# Tuning a helical minibinder against a Bdellovibrio outer membrane protein

The target, a Bdellovibrio outer membrane protein with a beta-barrel domain: MKAFRRIKMKKLALTVMAALGMMSSVAMADIDYGLEVGIRQQSGEVDSDLASVKSQMGFQFGATAHFPISGAWHMRTGLLYTQRPVVVETDATGDENKISMNYLDVPVALMYKFEEYAGVFAGVSLGLNLDSDAEVGKVNDVKSPLTPIIFGASFKFAPQLGATLYYETASGDAADGLKNYRAVGANLQITFD

The starting binder, 63 residues long: QDKSETLQQIIANLQKLIKIIVKIVKAIKNDDDDDDDELVEAISQFVKNMKELMRLFQKLAKQ

Backbone model:
């Protein structure tokens, strides 16, 4: 019996490490780059009056960079593995079906640093689906790319340590029957010199 | 008119970015571990594309 298609964590680690290595080895001295790792909660609505969506905790990790544009303006981007799990509950029975959707995300967001240690950003994230699965049945028509609007803040507590808080939302369907997608997240940020 | 040309270049760059991300995703999903050279090359293309996007936004900011 074939197992569900799965993300090879080795290849994800290679992706993150290669991106970081290339940023460190290129003459990009003005770029604030590093790792982010964190948790997120996402939710939405199903098309059915007979079921509802419950949020589920997911993880995000990857390489991020803040590129200088002009003055206080920067661009936030990266390569992030993003889990977008939700639970669909049948109202009549209380039966739960856990839905798993995992993505490679590339944020493209404009950032304003009102302090050297703090800024806000807004833009879009380009998410391509890596895999999807359901406890019962299957997830149909998973949107790829998923292009949520994102906005949030990034701030540093120490020269190489900070946090990112964000909200994202997309209209339309994230997968068949799953609409009005939204999520919040918080990441620990470790930047390289 | 210069702003319009720069914006069109940004849109084209974002379209190319999607294609590069597709390459990365395909390389990640490939069961053959010998495809690591494809993955590293696609990440190199991603970094180059993001450098160009940065340049285009810097150009737009001067206009």
């Amino acid at each position: 019996m074939k197992a569900f298609r799965r993300i090879k964590m080795k290849k994800l680690a290679l992706t993150v490490m290669a991106a970081l290595g290339m940023m460190s080895s290129v003459a990009m001295a003005d770029i604030d780059y590093g790792l982010e790792v964190g948790i997120r909660q996402q939710s939405g609505e199903v098309d059915s009056d007979l079921a509802s969506v419950k949020s589920q905790m997911g993880f995000q990790f990857g390489a991020t960079a803040h590129f200088p544009i002009s003055g206080a303006w920067h661009m936030r981007t990266g390569l992030l593995y993003t889990q977008r799990p939700v639970v669909v509950e049948t109202d009549a029975t209380g039966d739960e079906n856990k839905i798993s959707m995992n993505y490679l995300d590339v944020p493209v967001a404009l950032m304003y640093k009102f302090e050297e240690y703090a800024g806000v950003f807004a833009g879009v994230s380009l998410g391509l689906n890596l895999d999807s699965d359901a406890e019962v049945g299957k997830v149909n028509d998973v949107k790829s790319p998923l292009t949520p609007i994102i906005f949030g803040a990034s701030f540093k507590f120490a020269p190489q340590l900070g946090a990112t808080l964000y909200y994202e939302t997309a209209s339309g369907d994230a997968a068949d029957g799953l609409k009005n997608y939204r999520a919040v997240g918080a990441n620990l940020q470790i930047t390289f010199d | 008119q210069d702003k319009s040309e720069t914006l069109q270049q940004i849109i084209a760059n974002l379209q190319k970015l999607i294609k590069i991300i597709v390459k990365i995703v395909k390389a990640i999903k490939n069961d053959d571990d010998d495809d690591d050279d494809e993955l590293v090359e696609a990440i190199s293309q991603f970094v180059k594309n993001m450098k160009e996007l940065m340049r285009l936004f810097q150009k737009l900011a001067k206009q």

The site is largely hydrophobic. It spans a target helix running through Lys11 to Met23, a loop bearing Val26 and Met28, and strand residues such as Ile69, Met75, Val106 and Leu126. The binder lays two helices across it, joined by an aspartate-rich loop. Every structure and outcome here comes from computation, not from experiment.

## 1. What do methionine in place of Leu14 and phenylalanine in place of Leu39 do?

The binder's Leu14 only grazes target Val108, while its Leu39 rests on target Lys11 and Leu14. Predicted affinity is much lower, so the starting design remains the running best. Met14 now sits against target Val108, and Phe39 trades target Lys11 for Thr15. The ring may fit poorly, though either mutation could be responsible.

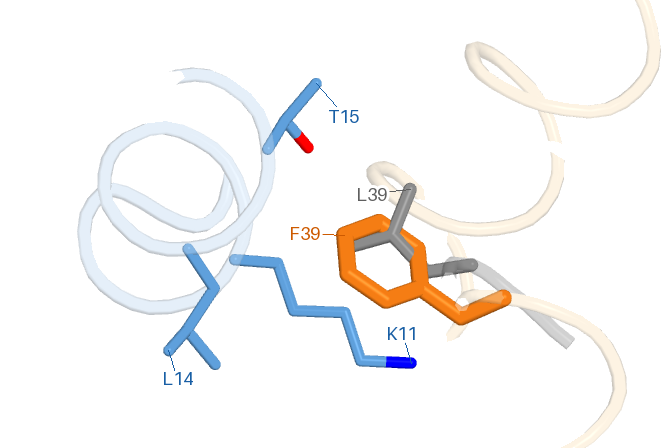
Phenylalanine in place of Leu39 near target Lys11, Leu14 and Thr15, with the old side chain gray, the new one orange and target residues blue. Only one of the repeated predictions is pictured each time, with dashes for its possible hydrogen bonds; the text follows the consensus of the predictions, so the two can differ.

## 2. How does phenylalanine fare in place of Leu17?

Leu17, on the binder's first helix, leans on target Leu126. Predicted affinity is about the same, and the mutation is not kept. The ring meets target Val106 instead, and gains and losses elsewhere seem to cancel.

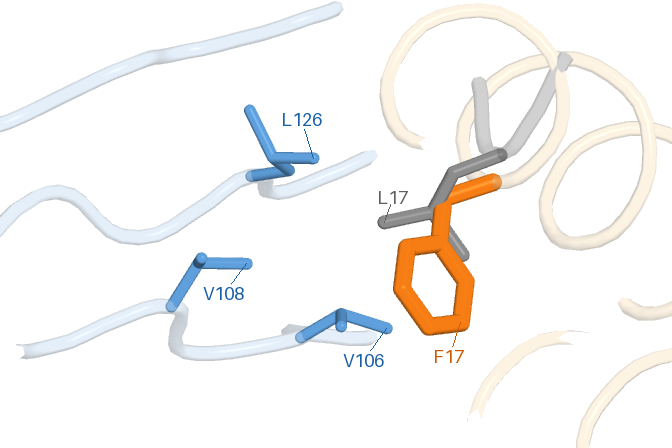
Phenylalanine in place of Leu17, with target Val106, Val108 and Leu126.

## 3. What about lysine in place of Gln58?

Late in the binder's second helix, Gln58 hydrogen-bonds to the backbone of target Pro68 and lies against Ile69. The modelled interaction gets weaker, and glutamine stays. Lysine still touches target Ile69 but misses the hydrogen bond, a plausible cause. The binder's Asp36 also loses its salt bridge to target Lys11.

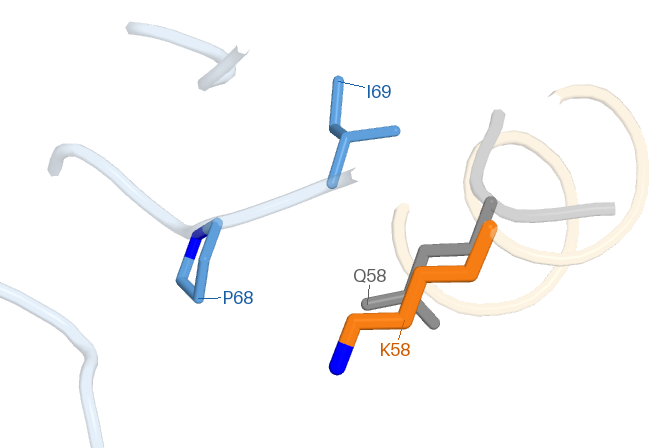
Lysine in place of Gln58, with target Pro68 and Ile69.

## 4. What happens with glutamate in place of Asp36?

The binder's Asp36 pairs with target Lys11 and contacts Leu14. Predicted affinity hardly moves, so the running best stands. The longer glutamate keeps target Leu14 but drops the salt bridge, suggesting that this charge pair contributes little.

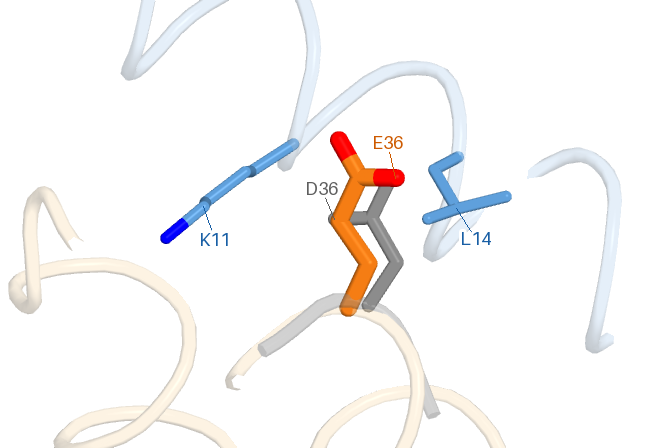
Glutamate in place of Asp36, with target Lys11 and Leu14.

## 5. How do tyrosine in place of Lys29 and leucine in place of Ile43 fare?

The binder's Lys29 lies on target Leu130, and Ile43 nestles against target Thr15, Ala18, Ala19 and Met22. This variant is expected to be a much weaker binder and is dropped. It cannot be placed reliably on the target, so there are no contacts to explain why.

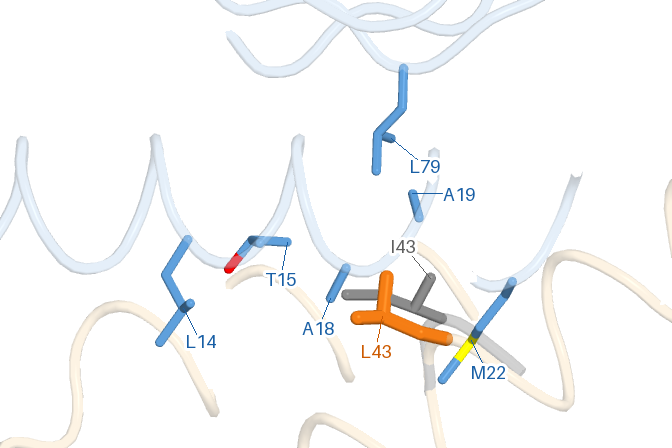
Leucine in place of Ile43, with target Thr15, Ala18, Ala19 and Met22.

## 6. What does methionine do in place of Leu39?

This step changes only the binder leucine that rests on target Lys11 and Leu14. Predicted affinity is lower, and leucine stays. Like phenylalanine earlier, methionine keeps target Leu14 and loses Lys11. Leucine's branched shape may better suit the lysine's hydrocarbon stem.

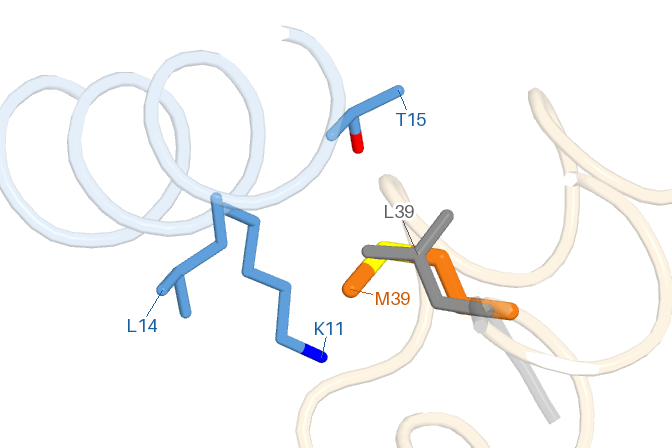
Methionine in place of Leu39, with target Lys11, Leu14 and Thr15.

## 7. And glutamine in place of Ile28?

The binder's Ile28 touches target Leu12 and Leu130. The modelled interaction gets far weaker, and the mutation is discarded. Glutamine keeps both contacts and even adds hydrogen bonds to target Thr15 and the Lys11 backbone. These probably fail to repay the cost of stripping water from an amide between two leucines.

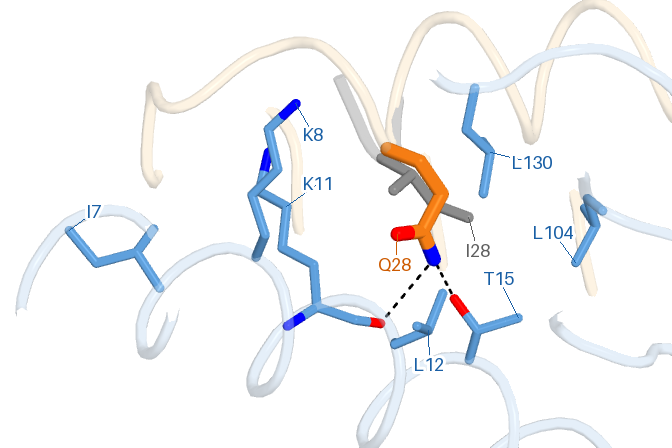
Glutamine in place of Ile28, with target Lys11, Leu12, Thr15 and Leu130.

## 8. What comes of arginine in place of both Lys29 and Asp35?

The binder's Lys29 contacts target Leu130, while Asp35, in its loop, has no lasting partner. Predicted affinity is essentially unchanged, and neither mutation is kept. Arg29 adds a hydrogen bond to the target's Leu130 backbone but approaches its positive Arg5, which may offset the gain. Arg35 finds no stable contact.

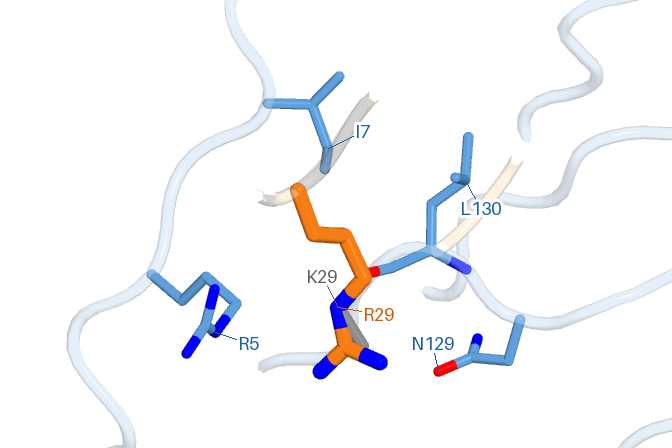
Arginine in place of Lys29, with target Arg5, Asn129 and Leu130.

## 9. What about leucine in place of Ile21 and lysine in place of Ser44?

The binder's Ile21 touches target Val106, Leu126 and Leu128, and Ser44 touches target Met22. The modelled interaction stays about as strong, leaving the running best in place. Leu21 gives up only target Leu126 and Lys44 still meets Met22, so the packing seems largely preserved.

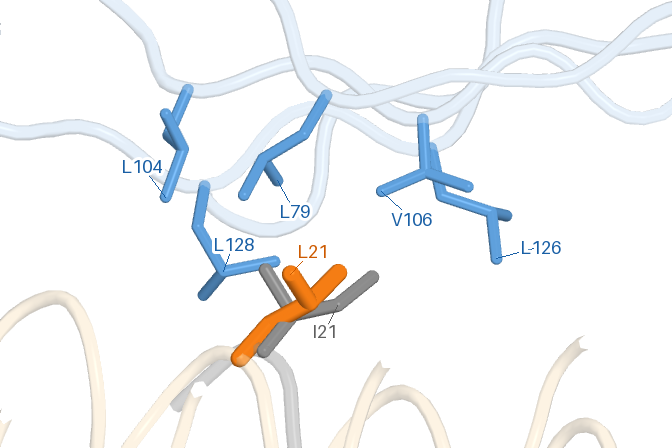
Leucine in place of Ile21, with target Val106, Leu126 and Leu128.

## 10. What do isoleucine in place of Leu17 and tyrosine in place of Ile18 do?

The binder's Leu17 leans on target Leu126, which Ile18 only brushes. The variant is expected to be a stronger binder and becomes the running best. Tyr18 takes over target Leu126, while Ile17 makes no lasting contact. The broad ring may cover that leucine better, though the two mutations cannot be separated. The binder's Asp36 salt bridge disappears too, again looking dispensable.

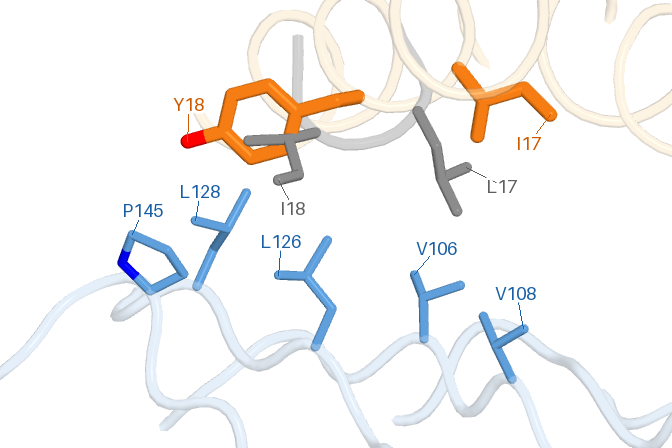
Isoleucine in place of Leu17 and tyrosine in place of Ile18, with target Val106, Leu126 and Leu128.

## 11. How do aspartate in place of Ser44 and threonine in place of Gln58 fare?

The binder's Ser44 meets target Met22, and Gln58 engages the target's Pro68 backbone and Ile69. Predicted affinity is lower, and both mutations are dropped. Asp44 keeps its contact, while the shorter Thr58 hydrogen-bonds to the target's Ile69 backbone instead. As with lysine, losing the Pro68 bond is a reasonable suspect.

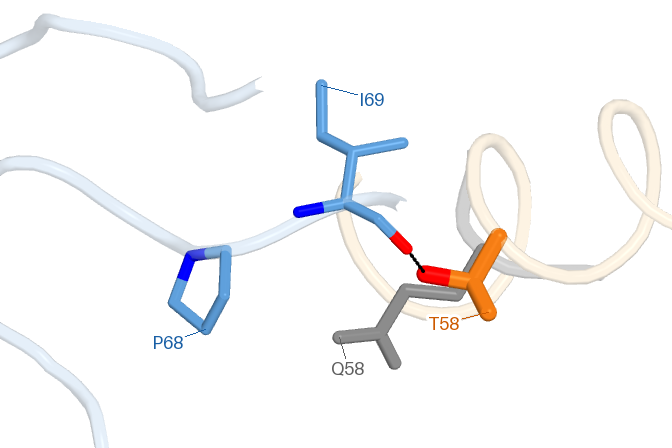
Threonine in place of Gln58, with target Pro68 and Ile69.

## 12. What happens with threonine in place of Ile43?

In the running best, Ile43 contacts target Thr15, Ala18 and Ala19. The modelled interaction gets stronger, and this mutation is carried forward. Threonine keeps all three contacts, and the binder's Val47 now reaches target Ala19 and Met23. The smaller side chain may let the two helices settle closer.

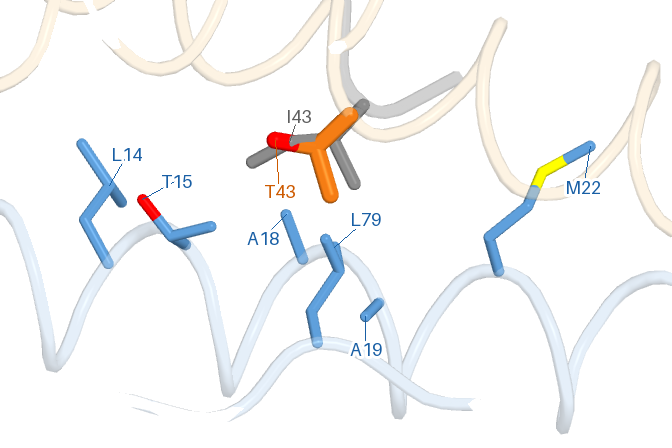
Threonine in place of Ile43, with target Thr15, Ala18, Ala19 and Met22.

## 13. What about arginine in place of Asp31 and histidine in place of Phe57?

The binder's Asp31 has no regular partner, whereas Phe57 lies on target Ile69 and Met75. Predicted affinity falls sharply, and the running best stands. No trustworthy binding arrangement emerges. A polar ring on that greasy patch is a possible cause, but the arginine cannot be ruled out.

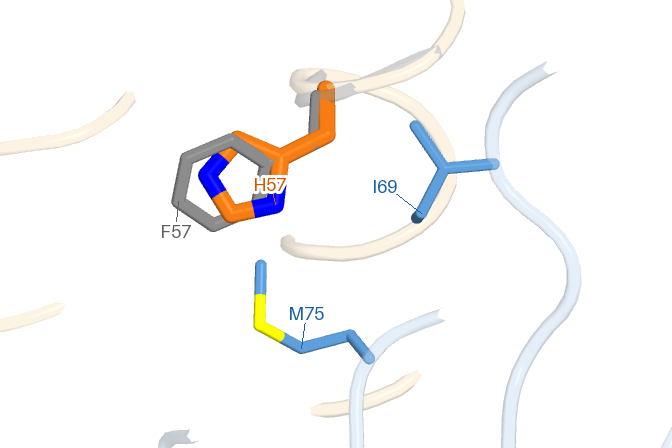
Histidine in place of Phe57, overlaid on the running best's pose, with target Ile69 and Met75.

## 14. What does leucine do in place of Ala61?

The binder's Ala61 just skims target Ile69 and Ser70. The variant is expected to be a far weaker binder, so alanine stays. Leucine gains no real contact, and the binder's Phe57 loses both target Ile69 and Met75. The extra bulk perhaps pries this end of the helix away.

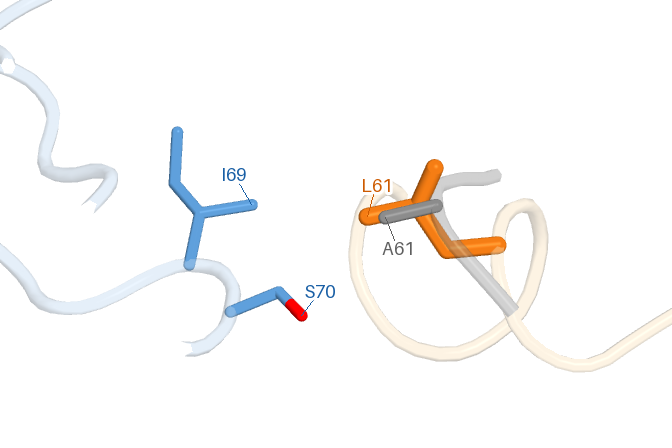
Leucine in place of Ala61, with target Ile69 and Ser70.

## 15. And asparagine in place of Asp35, with alanine in place of Lys51?

The binder's Asp35 now grazes target Lys11, and Lys51 lies against target Val26 and Met28. Predicted affinity is higher, making this the running best. Asn35 hydrogen-bonds to target Lys11, Ala51 keeps Val26, and the binder's Met54 picks up target Met28. Either the new bond or removing a long, charged side chain from a hydrophobic patch could account for it.

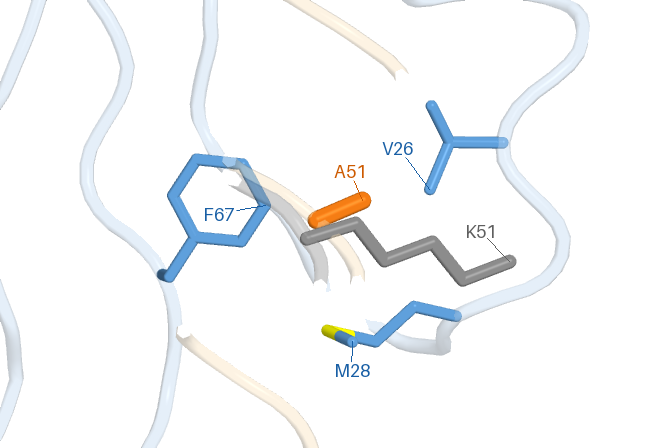
Alanine in place of Lys51, with target Val26, Met28 and Phe67.

## 16. What comes of glutamate in place of Met50 and aspartate in place of Lys62?

The binder's Met50 rests on target Thr77, while Lys62 makes no consistent contact. The modelled interaction is little changed, and the pair is not kept. Glu50 retains the contact and adds a hydrogen bond to target Thr77, which may offset the cost of a charge there. Asp62 remains unpartnered.

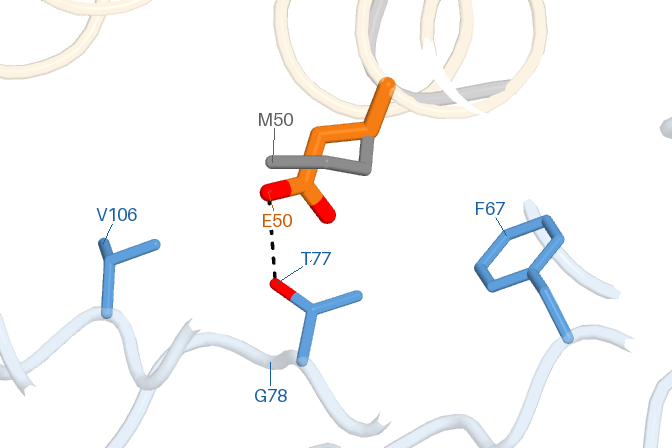
Glutamate in place of Met50, with target Phe67, Thr77 and Val106.

## 17. How do aspartate in place of Ser44 and valine in place of Met54 fare?

The binder's Ser44 touches target Met22, and Met54 spans target Met28, Phe67, Ile69 and Met75. Predicted affinity holds about level, so the running best is unchanged. Valine loses only target Ile69, and new contacts elsewhere may compensate. Asp44 keeps its contact and appears tolerated, pointing further toward Thr58 as the trouble in step 11.

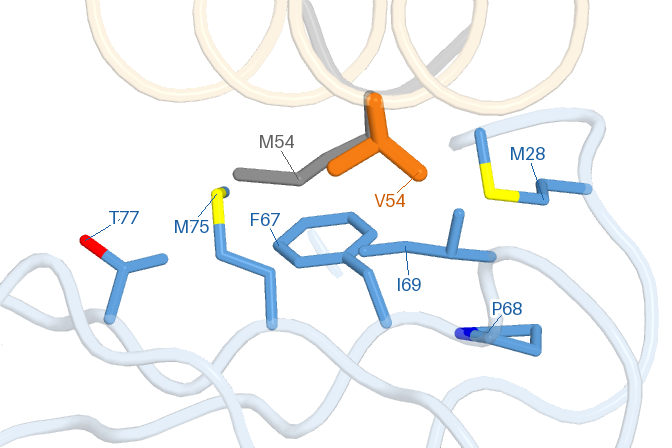
Valine in place of Met54, with target Met28, Phe67, Ile69 and Met75.

## 18. What do arginine in place of Leu39 and histidine in place of Phe46 do?

The binder's Leu39 rests on target Lys11, and Phe46 on target Leu79 and Val106. The modelled interaction gets much weaker, and neither mutation is kept. The binder's placement becomes uncertain. Arginine might repel target Lys11, and histidine might suit its oily surroundings poorly, but neither is tested alone.

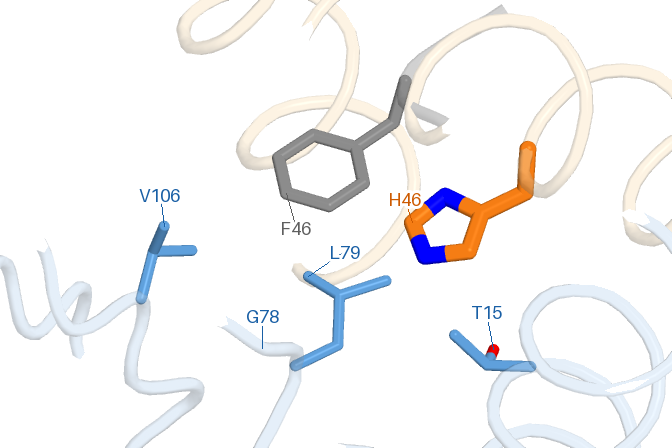
Histidine in place of Phe46, overlaid on the running best's pose, with target Thr15, Leu79 and Val106.

## What this target wants

The best design is the one from step 15: QDKSETLQQIIANLQKIYKIIVKIVKAIKNDDDDNDDELVEATSQFVKNMAELMRLFQKLAKQ

It carries Ile17, Tyr18, Asn35, Thr43 and Ala51. Its modelled interface is confident, and its predicted affinity is much higher than that of the starting design.

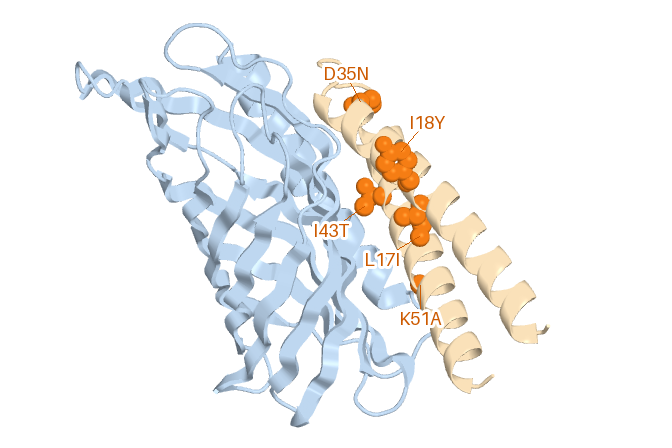
The final complex, with the target pale blue, the binder pale orange and side chains that differ from the start as orange spheres.

The predictions favor two largely hydrophobic helical faces. On the binder's first helix, Tyr18, Ile21, Ile24, Val25 and Ile28 cover the target's leucine-rich surface, and position 28 does better nonpolar even when an amide can form hydrogen bonds. On the second, they favor leucine at 39, a small threonine at 43 and a hydrophobic residue at 54, with the phenylalanines at 46 and 57 best left alone. Alanine at 51 and asparagine at 35 are favored as a pair.

Among polar contacts, the binder's Gln58 bond to the target's Pro68 backbone looks worth keeping, while its Asp36 salt bridge looks optional. Binder positions 44 and 50 appear to tolerate charge. The predictions argue against bulk at 61, polarity at 28, and replacing Leu39 or Gln58 with any of the side chains tried.